The binder covers a surface made mostly of loops and short stretches of helix on a DUF411 domain-containing protein from Gemmatimonadota. This surface includes a cysteine-rich segment, a pair of methionines and several charged side chains.

Target sequence: MECPMRLRHPAFLATLLLPAVAVLGAWRHAPAPEAPPVLRVVKSATCGCCQAWADYMATQGFTVQVENREEWTALRRANGVTRELESCHTAFVDGIVVEGHVPADLVKKVLREKPKGVKGLSAPGMPRGSPGMEGPIKDRYTVYTFDAKGVKTPYAIR

Starting binder, 84 residues: DLFDEDFDNLDFEDVHRLLEEVKKEISKSDPDYLSFRYYSDKHEFLSKRADDEEFREEIEEYLREAREFLKRYRRYQKRKRRNQ

Computed backbone of the complex, before any changes:
């Protein structure tokens, strides 16, 4: 007969509690699930490729909020989006501007790394084969970072 | 004529006229035909900027691309009729 076992009946209960606490503690040591980043997309109501990009970003882990406007040039300029950076839609996520059909992996990289002086990312124009612009033709295109003054720097080629 | 015209160095009146001609031809196209969404959306983007001289070169390039799209669409329609 195991006297330590009977004398340690509270230890048996504590042992059960210790595994439960350890499991809960392990859960609490794991990073809390991050809330999905909120992506606000400004587009015209009739832009199909803009909506397709918004839908694509939702599949990439963003919570997407769409705002339809007829015109938002002043909003673009206030956020460093110059004429040469313009695309068909303008998005905002976690203080970063995303102009156009930027691949989600590049957006996530900027959000993770927070490079100094970067106001946003732009894929200018509407490059064929970019996210939301799928089809039989694939353009080679450059994604730029830009600062608050709209000075662009090549960031990736796709 | 949209299919015979040179799109280099267009003036303001040519830009507006050609954008309207392309819009008309795109609106006749089957919306399920490949690339229709691209050209419809690109047209909307550039038409809003038709008076902006800084977009002139991009509009000229678009008009050339749209013409090639419309040529491909016409060939597609011919093949579709033959195969029915």
């Amino acid at each position: 007969m195991e006297c330590p076992m009977r004398l340690r009946h509270p230890a048996f209960l504590a042992t059960l509690l210790l595994p439960a606490v350890a499991v809960l503690g392990a859960w609490r040591h794991a990073p809390a699930p991050e809330a999905p980043p909120v992506l606000r997309v400004v587009k015209s109501a009739t832009c199909g490729c803009c909506q397709a990009w918004a839908d694509y970003m939702a599949t990439q882990g963003f919570t997407v909020q769409v705002e339809n406007r007829e015109e938002w040039t002043a909003l673009r300029r206030a956020n460093g989006v110059t004429r040469e950076l313009e695309s068909c839609h303008t998005a905002f996520v976690d203080g970063i501007v995303v102009e156009g059909h930027v691949p989600a992996d590049l957006v996530k990289k900027v959000l993770r790394e927070k490079p100094k002086g970067v106001k946003g990312l732009s894929a200018p124009g509407m490059p064929r084969g970019s996210p939301g612009m799928e089809g039989p033709i694939k353009d080679r295109y450059t994604v730029y970072t830009f600062d608050a003054k709209g000075v662009k720097t090549p960031y990736a080629i796709r | 004529d949209l299919f015979d015209e040179d799109f280099d160095n267009l003036d303001f009146e040519d830009v507006h006229r050609l954008l309207e001609e392309v819009k008309k031809e795109i609106s006749k196209s089957d919306p399920d035909y490949l690339s229709f969404r691209y050209y419809s959306d690109k047209h909307e983007f550039l038409s809003k900027r038709a008076d902006d001289e800084e977009f002139r070169e991009e509009i000229e390039e678009y008009l050339r691309e749209a013409r090639e799209f419309l040529k491909r669409y016409r060939r597609y329609q011919k093949r579709k009729r033959r195969n029915q």

The binder's second helix lies across the site, reaching from target Pro136, past Cys49 and Met126, to Glu86. Its third helix comes near target Arg83 and Arg128. All structures and outcomes here are model predictions, and none comes from an experiment. Each design is made from, and compared with, the best one so far, called the working design. Mutations are always in the binder.

## Design 1: positions 41, 42 and 52

We mutate Asp41 to Glu, Lys42 to Pro and Asp52 to Gly. In the second helix, Asp41 sits against target Cys47, Gly48 and Cys49, hydrogen bonding to the backbone of the latter two, while Lys42 rests on target Met126. Asp52, in a loop, grazes target Arg83.

The combination is predicted to be very harmful, and no reliable binding pose emerges. Proline tends to break helices, but any of these mutations could be responsible.

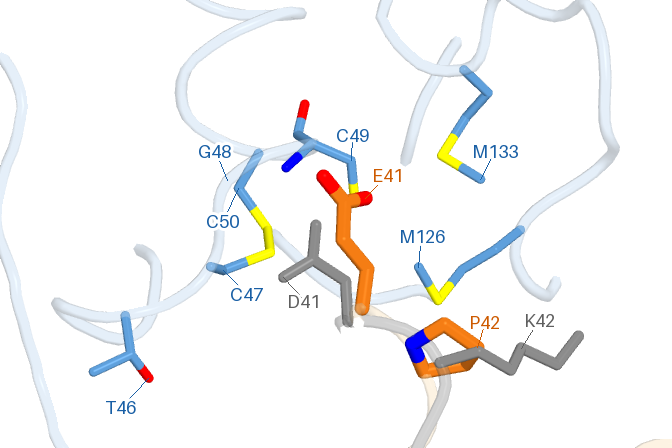
Asp41 to Glu and Lys42 to Pro, overlaid on the earlier pose near target Cys47, Gly48, Cys49 and Met126, with old side chains gray, new ones orange and target residues blue. These views use one predicted model apiece and draw its polar contacts as dashes; only those that persist from model to model count as bonds in the text.

## Design 2: position 41

Asp41, the partner of the target backbone at Gly48 and Cys49, changes alone to Gln.

Affinity is expected to fall sharply, and the binder has no dependable placement. Backbone NH groups at the start of a helix often welcome a carboxylate, so this site probably needs aspartate's charge, its short reach, or both.

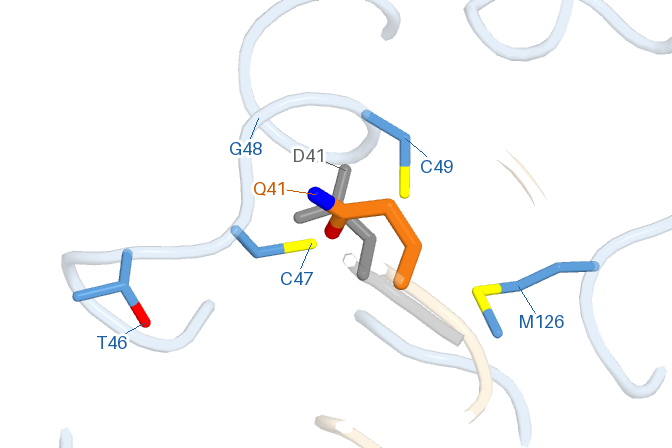
Asp41 to Gln beside target Cys47, Gly48 and Cys49.

## Design 3: positions 42, 55 and 65

The mutations are Lys42 to Glu, Phe55 to Ile and Glu65 to Phe. Lys42 contacts target Met126. From the third helix, Phe55 leans on target Arg83 and Glu65 just reaches target Arg128.

Together they are predicted to be strongly harmful. Without a credible pose, we cannot separate the charge reversal at 42 from the other changes.

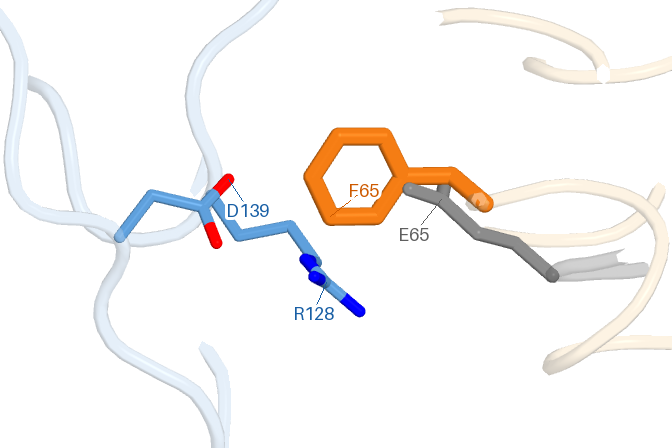
Glu65 to Phe, overlaid on the earlier pose near target Arg128 and Asp139.

## Design 4: positions 37, 41 and 48

Here we change Arg37 to Val, Asp41 to Glu and Lys48 to Leu, all in the second helix. Arg37 lies against target Gly48, Asp41 bonds to the target backbone, and Lys48 brushes target Ser44 and Glu70.

This design is expected to reduce affinity greatly, and its position on the target is uncertain. Glutamate keeps the charge at 41, so length may matter there, although the accompanying mutations cloud that inference.

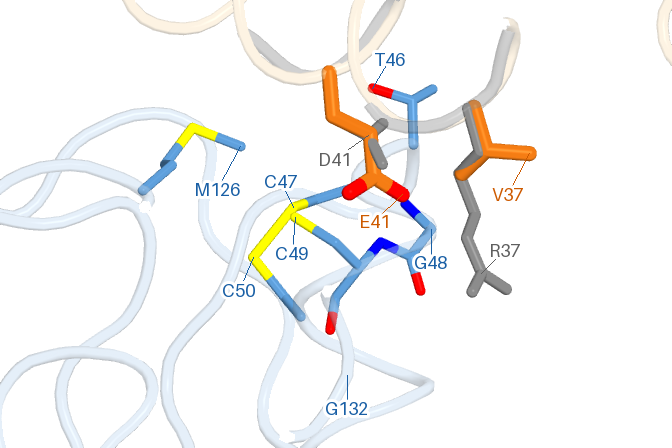
Asp41 to Glu and Arg37 to Val, overlaid on the earlier pose near target Gly48, Cys49 and Gly132.

## Design 5: positions 45, 49 and 55

We mutate Phe45 to Tyr, Arg49 to Phe and Phe55 to Tyr. Phe45 contacts target Ser87, Cys88 and Met126, and Phe55 contacts target Arg83. Arg49 forms a salt bridge with target Glu86 but sits near the like charge of target Arg76.

The set is predicted to be very helpful and becomes the working design. Tyr45 keeps the old contacts, adds target Gly125 and hydrogen bonds to the backbone of target Glu86. Phe49 lies against target Arg83, which Tyr55 now only skims. Elsewhere, binder Arg37 bonds to the backbone of target Gly132, binder Lys48 pairs with target Glu86 near Arg76, and binder Leu34 leaves target Pro136. The tyrosine hydroxyl and the new ring at 49 are plausible contributors, but neither is tested alone.

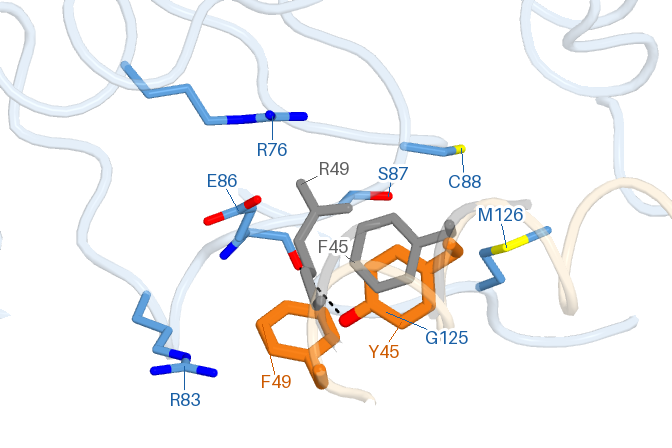
Phe45 to Tyr and Arg49 to Phe among target Arg76, Arg83, Glu86, Ser87 and Met126.

## Design 6: positions 38, 49 and 65

The mutations are Tyr38 to Ile, Phe49 to Glu and Glu65 to Val. Tyr38 rests on target Arg128 and Met133, Phe49 rests on target Arg83, and Glu65 now has a salt bridge to target Arg128.

A large loss of affinity is expected, with no trustworthy pose. Removing aromatic surface and a charge pair at once may simply cost too much.

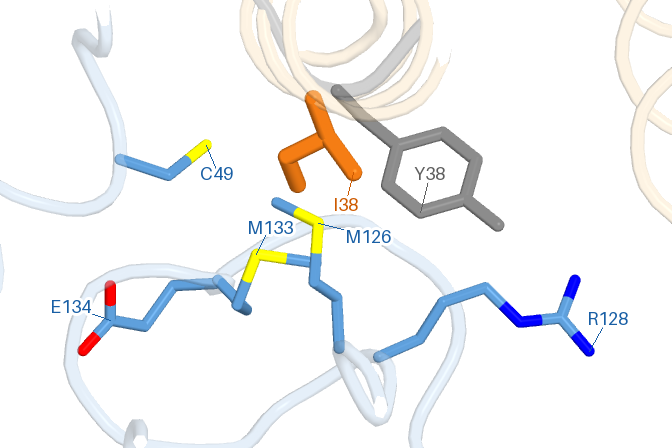
Tyr38 to Ile near target Met126, Arg128 and Met133.

## Design 7: positions 35, 38 and 41

We change Ser35 to Trp, Tyr38 to Met and Asp41 to Asn. Ser35 is at the edge of target Pro136, Tyr38 covers target Arg128 and Met133, and Asp41 holds the target backbone at Gly48 and Cys49.

These mutations are predicted to be very harmful, leaving the binding pose unresolved. Asparagine has aspartate's size without its charge, which hints that charge matters too, though the other mutations could account for the loss.

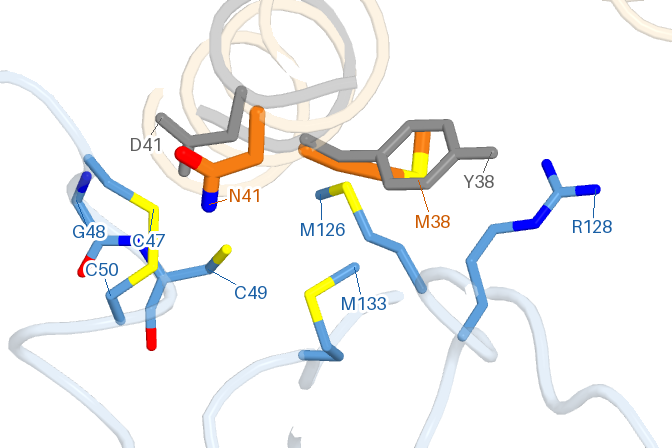
Asp41 to Asn and Tyr38 to Met, overlaid on the earlier pose near target Cys49, Arg128 and Met133.

## Design 8: position 48

Lys48, which pairs with target Glu86 close to target Arg76, changes to Arg.

Although it preserves charge, the mutation is expected to reduce affinity severely. No convincing pose is found, and the known contacts do not explain why.

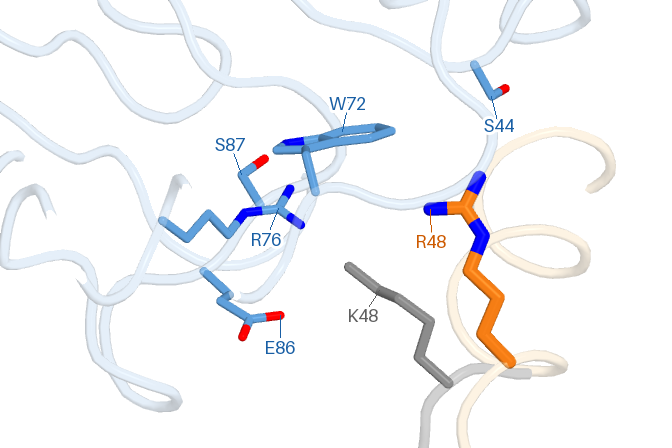
Lys48 to Arg near target Arg76, Glu86 and Ser87.

## Design 9: position 55

We mutate Tyr55 to Val, at a third-helix position that makes only glancing contact with target Arg83.

This mutation is predicted to be helpful, and the working design takes it on. Val55 touches target Arg83 just as lightly, while binder Leu34 gains contact with target Gly135. A large ring seems unnecessary at 55, but the local contacts do not account for the gain.

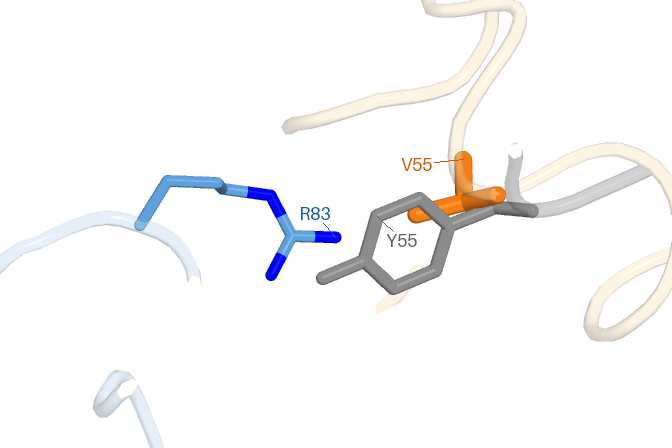
Tyr55 to Val beside target Arg83.

## Design 10: position 42

Lys42, which lies along target Met126, changes to Trp.

The prediction is that this is very harmful, and the binder cannot be placed reliably. A neighboring methionine does not guarantee room for a large ring. Lysine's slender, flexible chain may fit where tryptophan cannot, or its charge may matter.

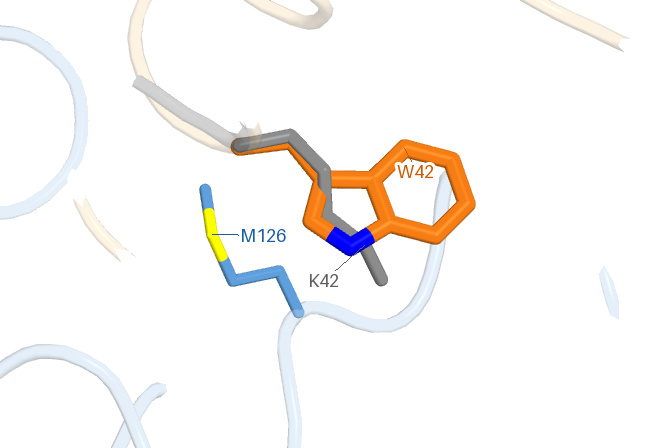
Lys42 to Trp beside target Met126.

## Design 11: position 65

We mutate Glu65 to Leu, at the third helix's salt bridge with target Arg128.

The change is expected to reduce affinity. Leu65 makes only marginal contact with that arginine and cannot pair with its charge, which is the likely cost.

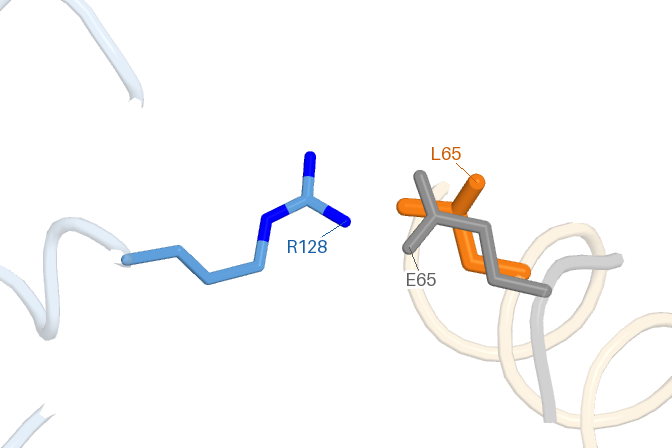
Glu65 to Leu beside target Arg128.

## Design 12: position 37

Arg37 changes to Tyr. The arginine lies against target Gly48 and hydrogen bonds to the backbone of target Gly132.

This mutation is predicted to be strongly harmful. Tyr37 contacts target Gly48 and Cys49 and bonds to the Gly48 backbone, but the link to Gly132 disappears, as does binder Leu34's contact with target Gly135. Arginine's long reach probably secures that target loop, and the new contacts do not compensate.

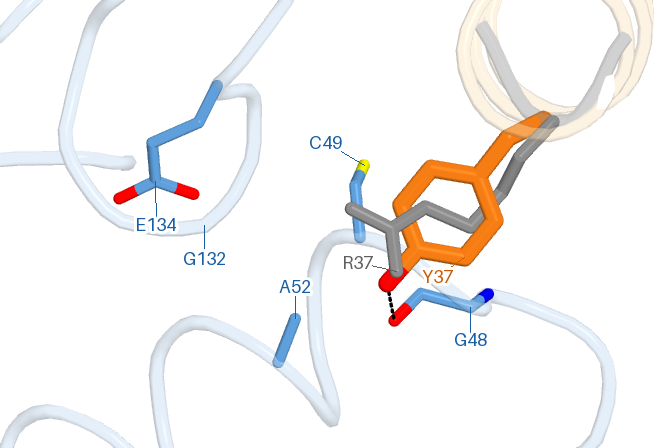
Arg37 to Tyr among target Gly48, Cys49 and Gly132.

## Design 13: positions 37, 42 and 52

The mutations are Arg37 to Gln, Lys42 to Glu and Asp52 to Ala. Arg37 spans target Gly48 and Gly132, Lys42 contacts target Met126, and Asp52 lightly touches target Arg83.

Affinity is expected to drop steeply, and no dependable pose results. This fits the sensitivity already seen at 37 and 42, without showing which mutation matters most.

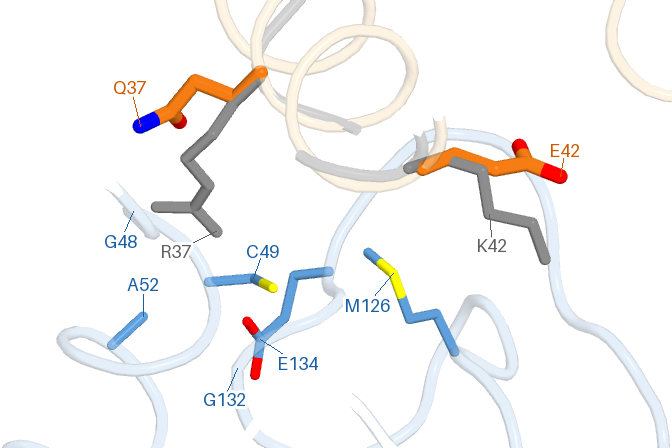
Arg37 to Gln and Lys42 to Glu, overlaid on the earlier pose near target Gly48, Met126 and Gly132.

## Design 14: positions 48, 57 and 63

We mutate Lys48 to Arg, Glu57 to Asp and Leu63 to Val. In the current working design, Lys48 sits near target Arg76 and no longer pairs with target Glu86. Glu57 and Leu63, in the third helix, have no lasting contact with the target.

The combination is expected to enhance affinity and is carried forward. Arg48, still near target Arg76, forms a salt bridge with target Glu86 and bonds to the backbone of target Ser87. Asp57 and Val63 stay off the interface, and binder Tyr45 loses contact with target Cys88. Arginine's branched tip may suit this site, but the same mutation alone was predicted to be very harmful in design 8. Any benefit apparently depends on the background, which now differs at 55, 57 and 63.

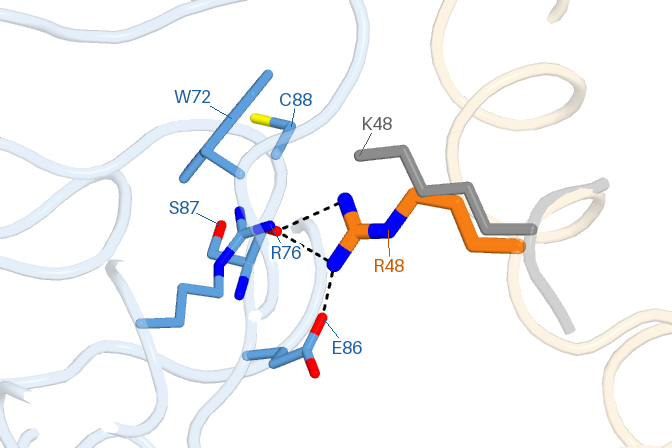
Lys48 to Arg among target Arg76, Glu86 and Ser87.

## Design 15: positions 35, 44 and 48

We change Ser35 to Gly, Glu44 to Ala and Arg48 to Lys. Ser35 grazes target Pro136, Glu44 hydrogen bonds to target Ser44 and Thr46, and Arg48 engages target Glu86 and Ser87.

Taken together, these are predicted to be very harmful. Gly35 and Ala44 make no stable target contacts, and Lys48 keeps only its proximity to target Arg76. The lost polar bonds are a likely cause, and glycine may also loosen the helix.

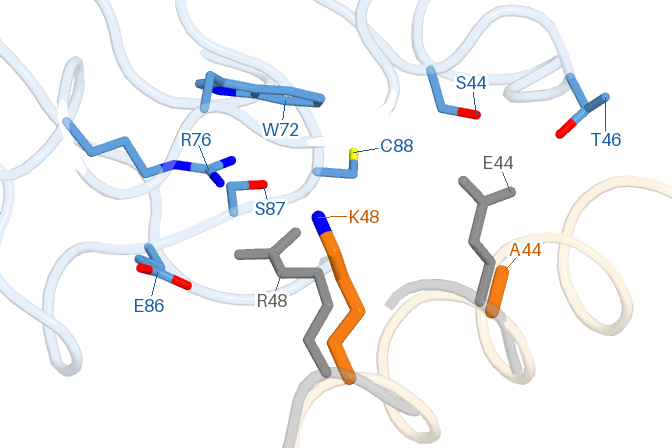
Arg48 to Lys and Glu44 to Ala near target Ser44, Thr46, Glu86 and Ser87.

## Design 16: positions 34, 52 and 65

The mutations are Leu34 to Tyr, Asp52 to Ala and Glu65 to Gln. Leu34 now rests on target Glu134 and Gly135. Asp52 and Glu65 form salt bridges with target Arg83 and Arg128, respectively.

This design is expected to reduce affinity. Tyr34 only skims target Glu134, Ala52 loses its contact, and Gln65 only skims target Arg128. Binder Phe49 also leaves target Glu86. Binder Arg37 gains contact with target Cys49, and binder Tyr38 touches target Met126 and bonds to its backbone, but these gains seem too small to offset the lost salt bridges and packing.

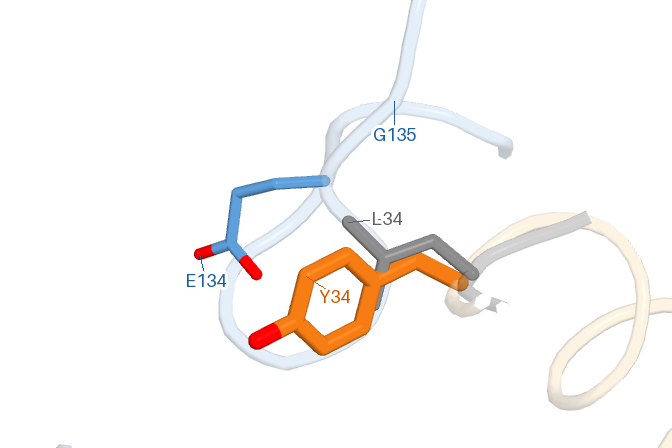
Leu34 to Tyr beside target Glu134 and Gly135.

## Design 17: position 44

Glu44, the hydrogen-bond partner of target Ser44 and Thr46, changes to Gln.

The mutation is predicted to be harmless but brings no clear gain, so the working design is unchanged. Gln44 keeps the same partners, suggesting that these hydroxyl-bearing residues need a polar group more than a charge.

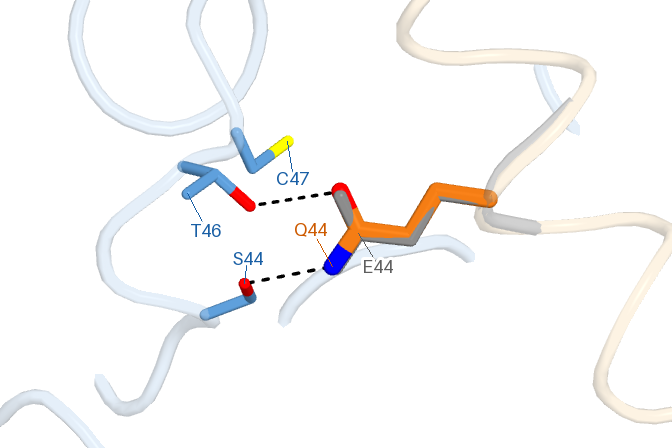
Glu44 to Gln beside target Ser44 and Thr46.

## What the target favors

Design 14 is the best overall, with a confidently modelled interface and a predicted affinity far above that of the start. It differs from the starting binder by Tyr45, Arg48, Phe49, Val55, Asp57 and Val63.

Final binder: DLFDEDFDNLDFEDVHRLLEEVKKEISKSDPDYLSFRYYSDKHEYLSRFADDEEVRDEIEEYVREAREFLKRYRRYQKRKRRNQ

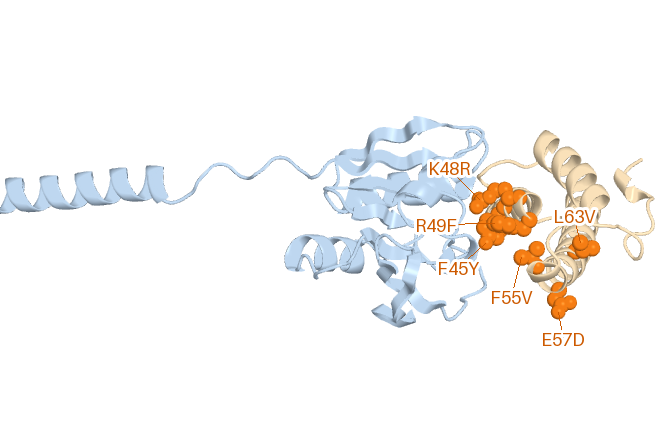
The final complex, with the target pale blue, the binder pale orange and side chains that differ from the start as orange spheres.

The predictions favor a second helix that meets the target's exposed backbone with well-fitted polar groups. Binder Asp41 supplies a short carboxylate to target Gly48 and Cys49, and binder Arg37 reaches target Gly132. Position 44 takes either Glu or Gln against target Ser44 and Thr46, and position 42 favors slender lysine against target Met126.

The favored design also places Tyr38 on target Arg128 and Met133, Leu34 on target Glu134 and Gly135, Tyr45 between target Met126 and the Glu86 backbone, and Phe49 on target Arg83. These preferences are less certain, because each position is changed only alongside others. Charge pairs complete the interface: binder Glu65 with target Arg128, binder Asp52 with target Arg83 and, in this background, binder Arg48 with target Glu86. Position 55 does better with valine than with tyrosine.

The predictions argue against replacing Asp41, putting bulky rings at 37 or 42, or making position 65 hydrophobic. They also caution against assuming that a lysine-to-arginine swap at 48 behaves the same way in every background.